Q: The target is a bacterial DUF2442 domain-containing protein, with the sequence MSISANKPLAKNVKFDTDMMWLELVDGRKLGVPLAYFPRLLNAQLEQCQHYEISGGGSGLHWDELDEDISVEYLLMGIGDRARSYSSSENLAA

The starting minibinder is PSKVRFESEAGGRTVIISAELKEDEDGEYIEIRYENNPGMPVIVFQNPDMDFEEFEKYFSQSYPYIPVPRETLKTIYDRLMALRNQ

The predicted pose of the binder on its target:
Amino acid sequence: MSISANKPLAKNVKFDTDMMWLELVDGRKLGVPLAYFPRLLNAQLEQCQHYEISGGGSGLHWDELDEDISVEYLLMGIGDRARSYSSSENLAA
Amino acid sequence: PSKVRFESEAGGRTVIISAELKEDEDGEYIEIRYENNPGMPVIVFQNPDMDFEEFEKYFSQSYPYIPVPRETLKTIYDRLMALRNQ
């Protein structure tokens, strides 16, 4: 099996004031600073809790916040940079 | 907490990994941090009874793009197990 064959799959997400904690199917937990996800950091707790798990656990989606997060991408350590640049027209503005 | 420093083979970047044995109402767990890169997630292993082969596997799956030398992982693991046996 290659290194990429074991994709991390989320089954639950919980929120602290400045962290989100993903529980993975294999029993690991990932603690991710919300500072890299300003749409989540600045949202109300209720909005953060209204996420959907997609791809069998490979993705998280917040329809209200227009935010999408790849769980595998979190292991690369690129926080909100990948998501903020999905709106790259903002740099021209 | 056990803290180790090495240079990454993939570009010469310094990597500082810390591992800490912690306890809550559900028992003991291992918390792992990439101290000099705040964009990396904190990793928690909820079963501290794993042997070194399991620890190495879960570590590699948690930081798949950071080639930590096996000797370094063994040092971290041994320090954690020594703490459990105090």

A: Every outcome here is a prediction drawn from computed structures of the complex, and nothing is measured.

Q: With G39S+V44N+F45W, is binding tightened or loosened?

A: Loosened, by the look of the model. The binder's loop residue Ser39 gains contact with the target's Tyr36 and Gly77, and Trp45 meets Arg28 as phenylalanine did. But polar Asn44, on strand 4, keeps only its backbone hydrogen bond to the target's Lys29, losing valine's packing. The binder's Gln46 also lets go of Gly27 and Lys29.

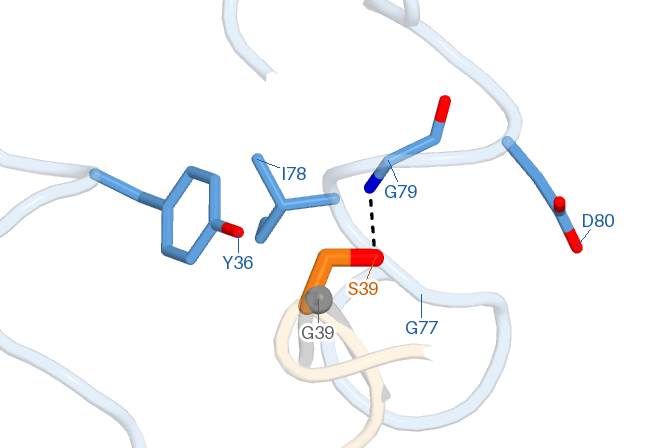
G39S near the target's Tyr36 and Gly77, with the old side chain gray, the new one orange and target residues blue. Throughout, dashed lines are the polar contacts of just the one model drawn; the text follows the consensus of the predictions, so the two can differ.

Q: Does M40L+V42S+S62A reduce the binder's hold?

A: Yes, the predicted hold falls sharply, and no reliable complex emerges. Previously, the binder's loop residue Met40 touched the target's Met76, strand residue Val42 lay against Trp21, and helical Ser62 hydrogen-bonded to Arg28. Serine is a poor partner for an aromatic ring and alanine lacks a hydroxyl, so either could contribute.

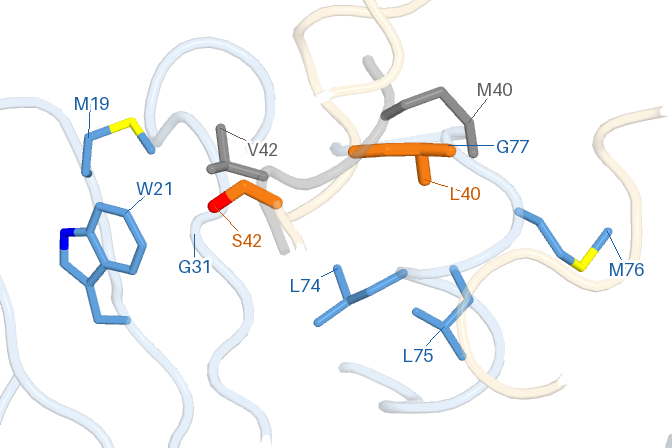
M40L and V42S, overlaid on the earlier pose, near the target's Trp21 and Met76.

Q: What happens to binding in the Q46P+Q61A variant?

A: It likely goes up, making this the best design so far. In the loop after strand 4, Pro46 trades glutamine's hydrogen bond to the target's Gly27 for packing against Gly27 and Arg28. Helical Ala61 keeps its bond to Arg28, which uses the backbone and needs no long side chain. The binder's Tyr58 gains a hydrogen bond to Asp26.

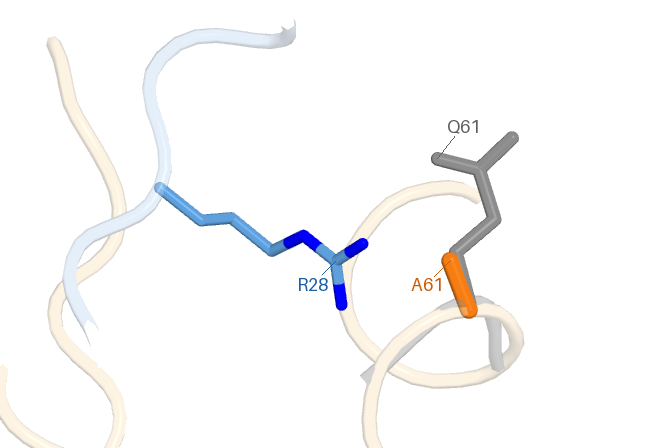
Q61A beside the target's Arg28, with the old binder overlaid on the new pose.

Q: Does I43V+V44I+Y65S still hold on as well as before?

A: Yes, about as well in the prediction, and it is not carried forward. On strand 4, Val43 adds the target's Arg28 to its Leu30 contact, and the larger Ile44 reaches Trp21. Loop residue Ser65, however, only grazes Met76, where tyrosine rested. Gains and losses may cancel.

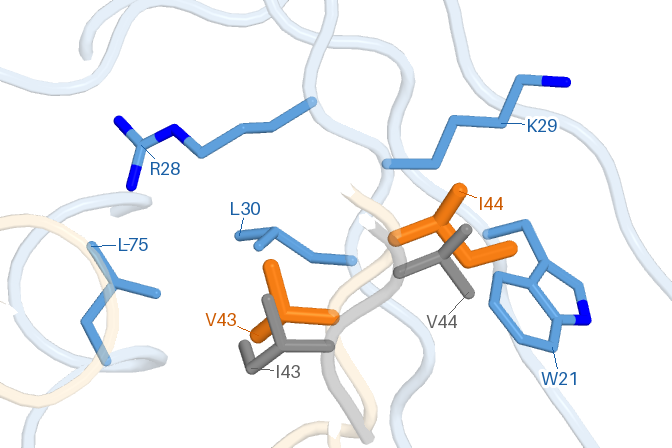
V44I and I43V by the target's Trp21, Arg28, Lys29 and Leu30.

Q: With R13K+V42A+Y65N, is binding tighter or looser?

A: Looser, as modelled. Ala42 keeps the backbone bond to the target's Gly31 but no longer reaches Trp21, and Asn65 loses Met76. On strand 2, Lys13 avoids arginine's close approach to the target's like-charged Arg83, apparently too little to offset the lost hydrophobic packing.

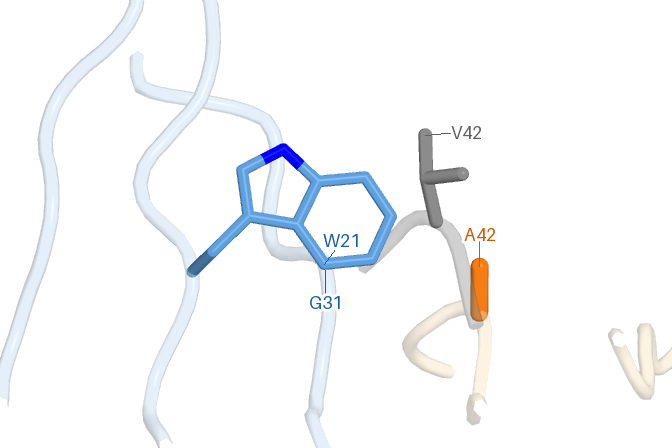
V42A beside the target's Trp21 and Gly31.

Q: Does P1S+I43V+D51S weaken the hold?

A: No, the predicted hold becomes firmer, and these mutations join Q46P+Q61A in the best design so far. Val43 again touches the target's Arg28 as well as Leu30. Loop positions 1 and 51 have no lasting target contact before or after, so the contacts cannot say what they contribute.

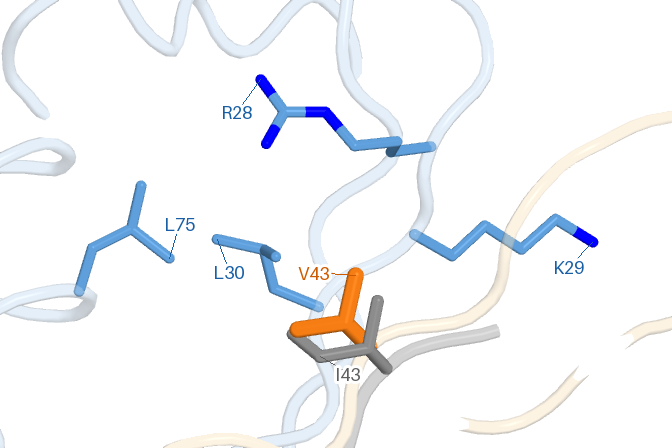
I43V near the target's Arg28 and Leu30.

Q: What does M40L+V44I+F45L do to binding?

A: It likely goes up, and this becomes the best design so far. Ile44 shifts its packing from the target's Lys29 to Trp21, a good partner for a branched hydrophobic side chain, and keeps its backbone bond. Leu40 retains Gly77 but drops the Leu75 contact that methionine had by now, while the binder's Pro64 picks up Leu75. Leu45 gives up Arg28, as does Val43. The credit cannot be divided among the mutations.

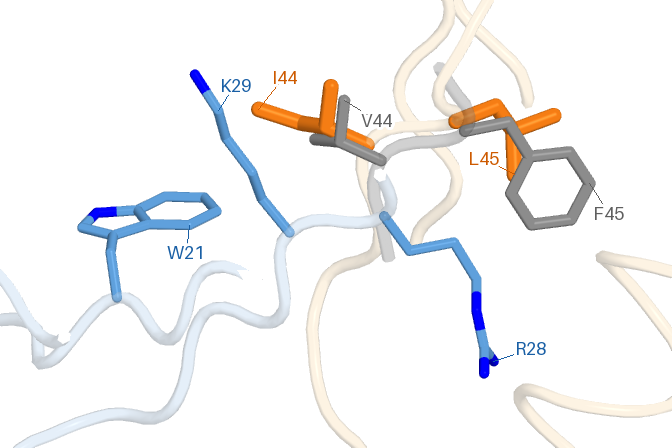
V44I and F45L near the target's Trp21, Arg28 and Lys29.

Q: Does P38N+P41V hold on as well as that design?

A: No, it is predicted to hold far less well. Both prolines sit in the loop before strand 4. The binder shifts: Val41 meets the target's Ile78 and Tyr85 instead of Leu75, Gly39 loses a backbone bond to Ile78, and Val43 leaves Leu30. The rigid prolines may help keep this loop in shape.

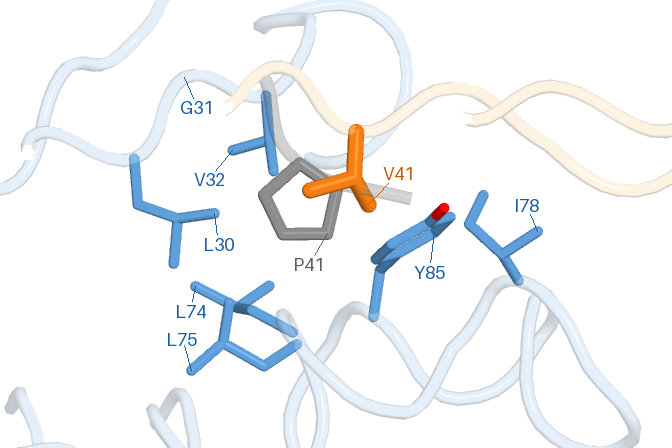
P41V among the target's Leu75, Ile78 and Tyr85.

Q: Is binding tightened or loosened with P41N+P46N+A61V?

A: Greatly loosened, by the look of the prediction, which finds no dependable pose. Flexible, polar asparagines replace the prolines that lay against the target's Leu75 and its Gly27 and Arg28. Valine also suits a helix less well than alanine. Any of these could matter.

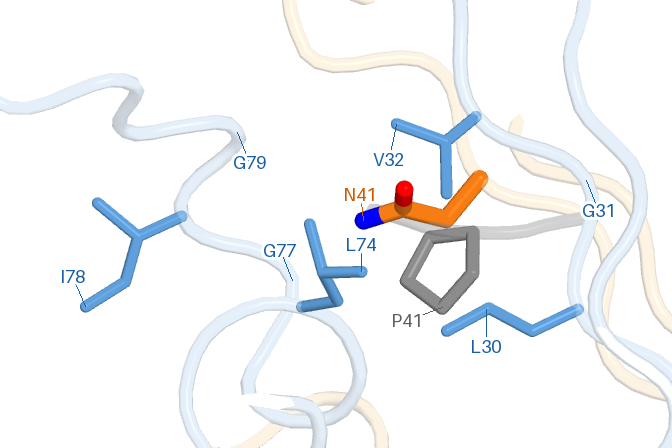
P41N near the target's Leu30, Leu74 and Gly77.

Q: Does R13Q+P64I+Y65Q reduce the hold?

A: Yes, the computed hold is reduced. The binder's Pro64 and Tyr65 both covered the target's Leu75. Ile64 makes no lasting contact and Gln65 keeps only Met76, so the loop probably covers this hydrophobic patch less well. Position 13 stays out of contact.

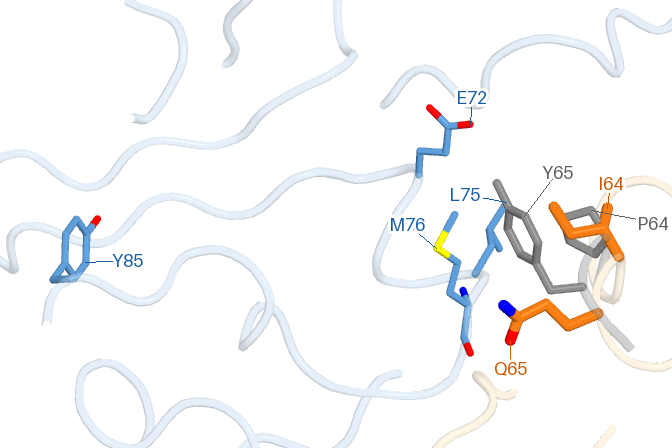
Y65Q and P64I near the target's Leu75 and Met76.

Q: What happens to binding with P46F+Y58W+Y65K?

A: It likely drops steeply, and the binder adopts a different pose. Phe46 loses proline's contacts with the target's Gly27 and Arg28. In the helix, Trp58 keeps Arg28 but exchanges Asp26 for Ile3, while Lys65 swaps Leu75 for Ile78. The larger rings may not fit the original arrangement.

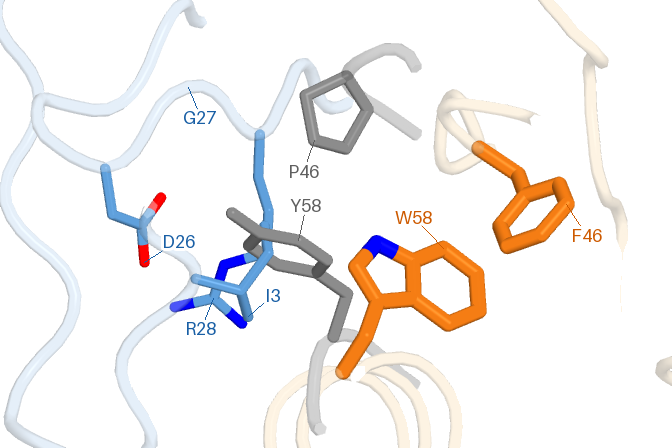
Y58W and P46F with the target's Ile3, Asp26, Gly27 and Arg28.

Q: Does I44W+L45H hold on as well as the best design so far?

A: No, far less well in the model, with no trustworthy placement. Ile44 fitted against the target's Trp21, and tryptophan may be too bulky to allow the backbone pairing with Lys29. Leu45 had no stable target contact, leaving histidine's role unclear.

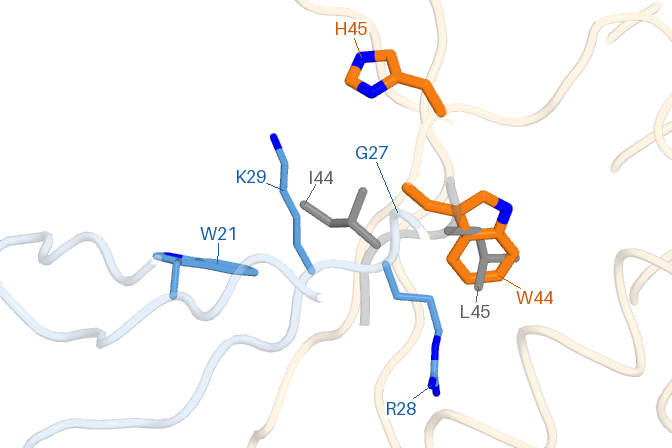
I44W and L45H, overlaid on the earlier pose, near the target's Trp21 and Lys29.

Q: With V42S+I44V+L45V, does binding tighten or loosen?

A: It appears to loosen greatly, and the modelled pose is unreliable. Both binder side chains touching the target's Trp21 shrink, while position 45 had no contact to lose. Valine served at 44 in earlier designs, so suspicion falls more on polar Ser42, although it is never tested alone.

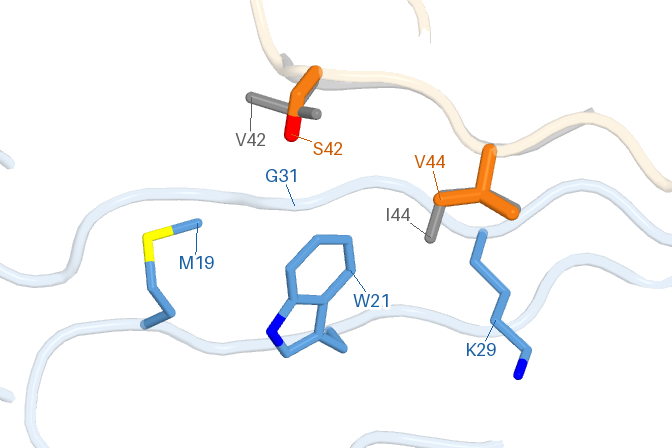
V42S and I44V near the target's Trp21, Lys29 and Gly31.

Q: Does P38M+L45Y+P46Q lessen the hold?

A: Yes, the predicted hold is much reduced, and the binder shifts. Gln46 loses the target's Gly27 and Arg28, while Met38 and Tyr45 merely brush Gly77 and Arg28. The bond from the binder's Gly39 to Ile78 also goes, perhaps because the loop is less constrained without Pro38.

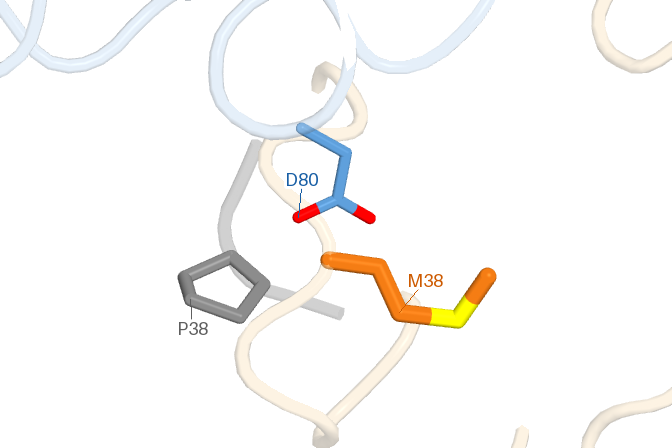
P38M near the target's Asp80, with the old binder overlaid on the new pose.

Q: What becomes of binding in the P38L+L40E+Y65F variant?

A: It likely falls a long way. Leu38 gains the target's Tyr36, and Phe65 trades Leu75 for Leu91, but charged Glu40 leaves Gly77. As the binder shifts, the Ile78 backbone bond and the packing of Pro41 on Leu75 and Val43 on Leu30 disappear. The new contacts seem poor substitutes.

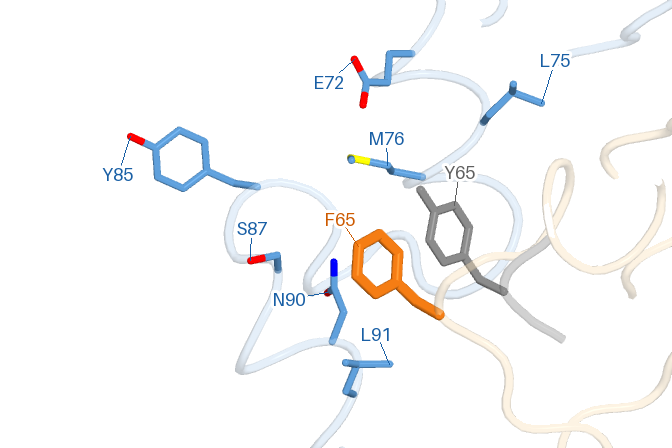
Y65F near the target's Leu75, Met76 and Leu91.

Q: Does R13H+L40G still hold on as well?

A: No, it is expected to hold less well. His13 stays clear of the target, and Gly40 has no side chain to rest on the target's Gly77. The pose moves and the binder's Pro64 leaves Leu75, suggesting that leucine helps seat the binder.

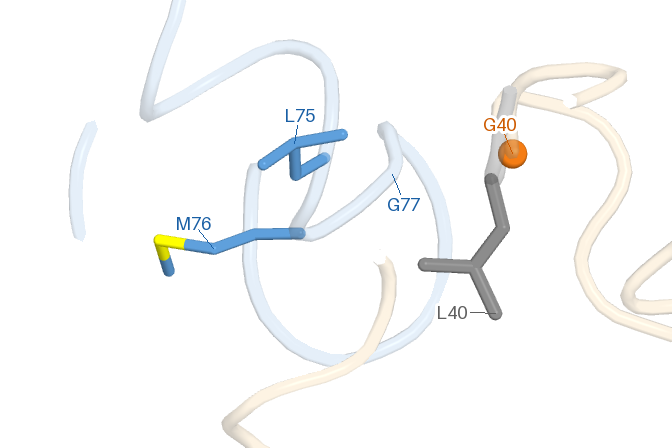
L40G near the target's Leu75, Met76 and Gly77.

Q: With L40Y+L45T+P64M, is binding tightened or loosened?

A: Much loosened, according to the model. Tyr40 adds the target's Met76 to its Gly77 contact, and the binder's Arg13 forms a salt bridge with Asp80. However, Met64 loses Leu75, Pro46 loses Arg28 and Tyr58 loses Asp26, which may outweigh those gains. Thr45, like leucine, makes no lasting contact.

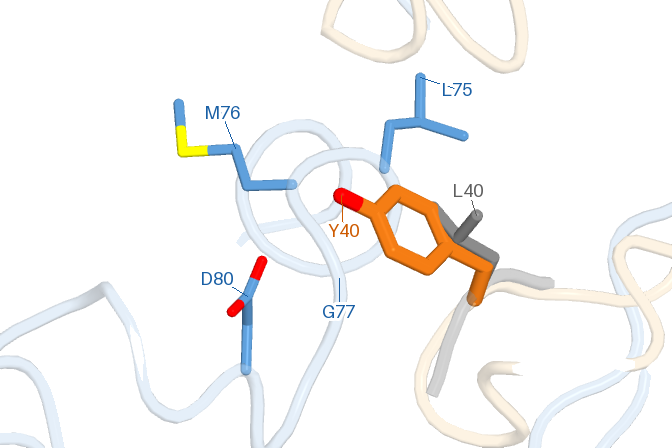
L40Y near the target's Met76, Gly77 and Asp80.

Q: Which design is best overall?

A: The one from round seven, carrying P1S+M40L+I43V+V44I+F45L+Q46P+D51S+Q61A. It is predicted to bind far better than the start, with a confidently modelled interface. Its sequence is SSKVRFESEAGGRTVIISAELKEDEDGEYIEIRYENNPGLPVVILPNPDMSFEEFEKYFSASYPYIPVPRETLKTIYDRLMALRNQ

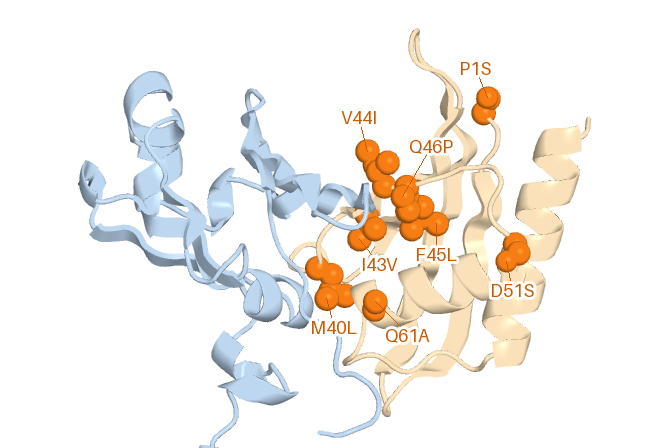
The final complex, with the target pale blue, the binder pale orange and side chains that differ from the start as orange spheres.

Q: What does this target want from a binder?

A: The predictions favor a strand that pairs with the target's backbone at Lys29 and Gly31 and carries branched hydrophobic side chains: Val42 and Ile44 against Trp21, and Val43 against Leu30. In the preceding loop, they favor Pro38, Gly39 bonded to Ile78, leucine at 40 against Gly77, and Pro41 against Leu75.

The target's Arg28 is best surrounded by the binder's compact Pro46, aromatic Tyr58, and hydrogen bonds from Ser62 and the backbone of Ala61. Pro64 and Tyr65 supply nonpolar cover for the target's Leu75 and Met76.

Since mutations always come in groups, individual preferences remain inferences. Still, the predictions argue against tiny or polar residues facing Trp21, tryptophan at 44, glycine or glutamate at 40, and replacing the prolines at 38, 41, 46 and 64.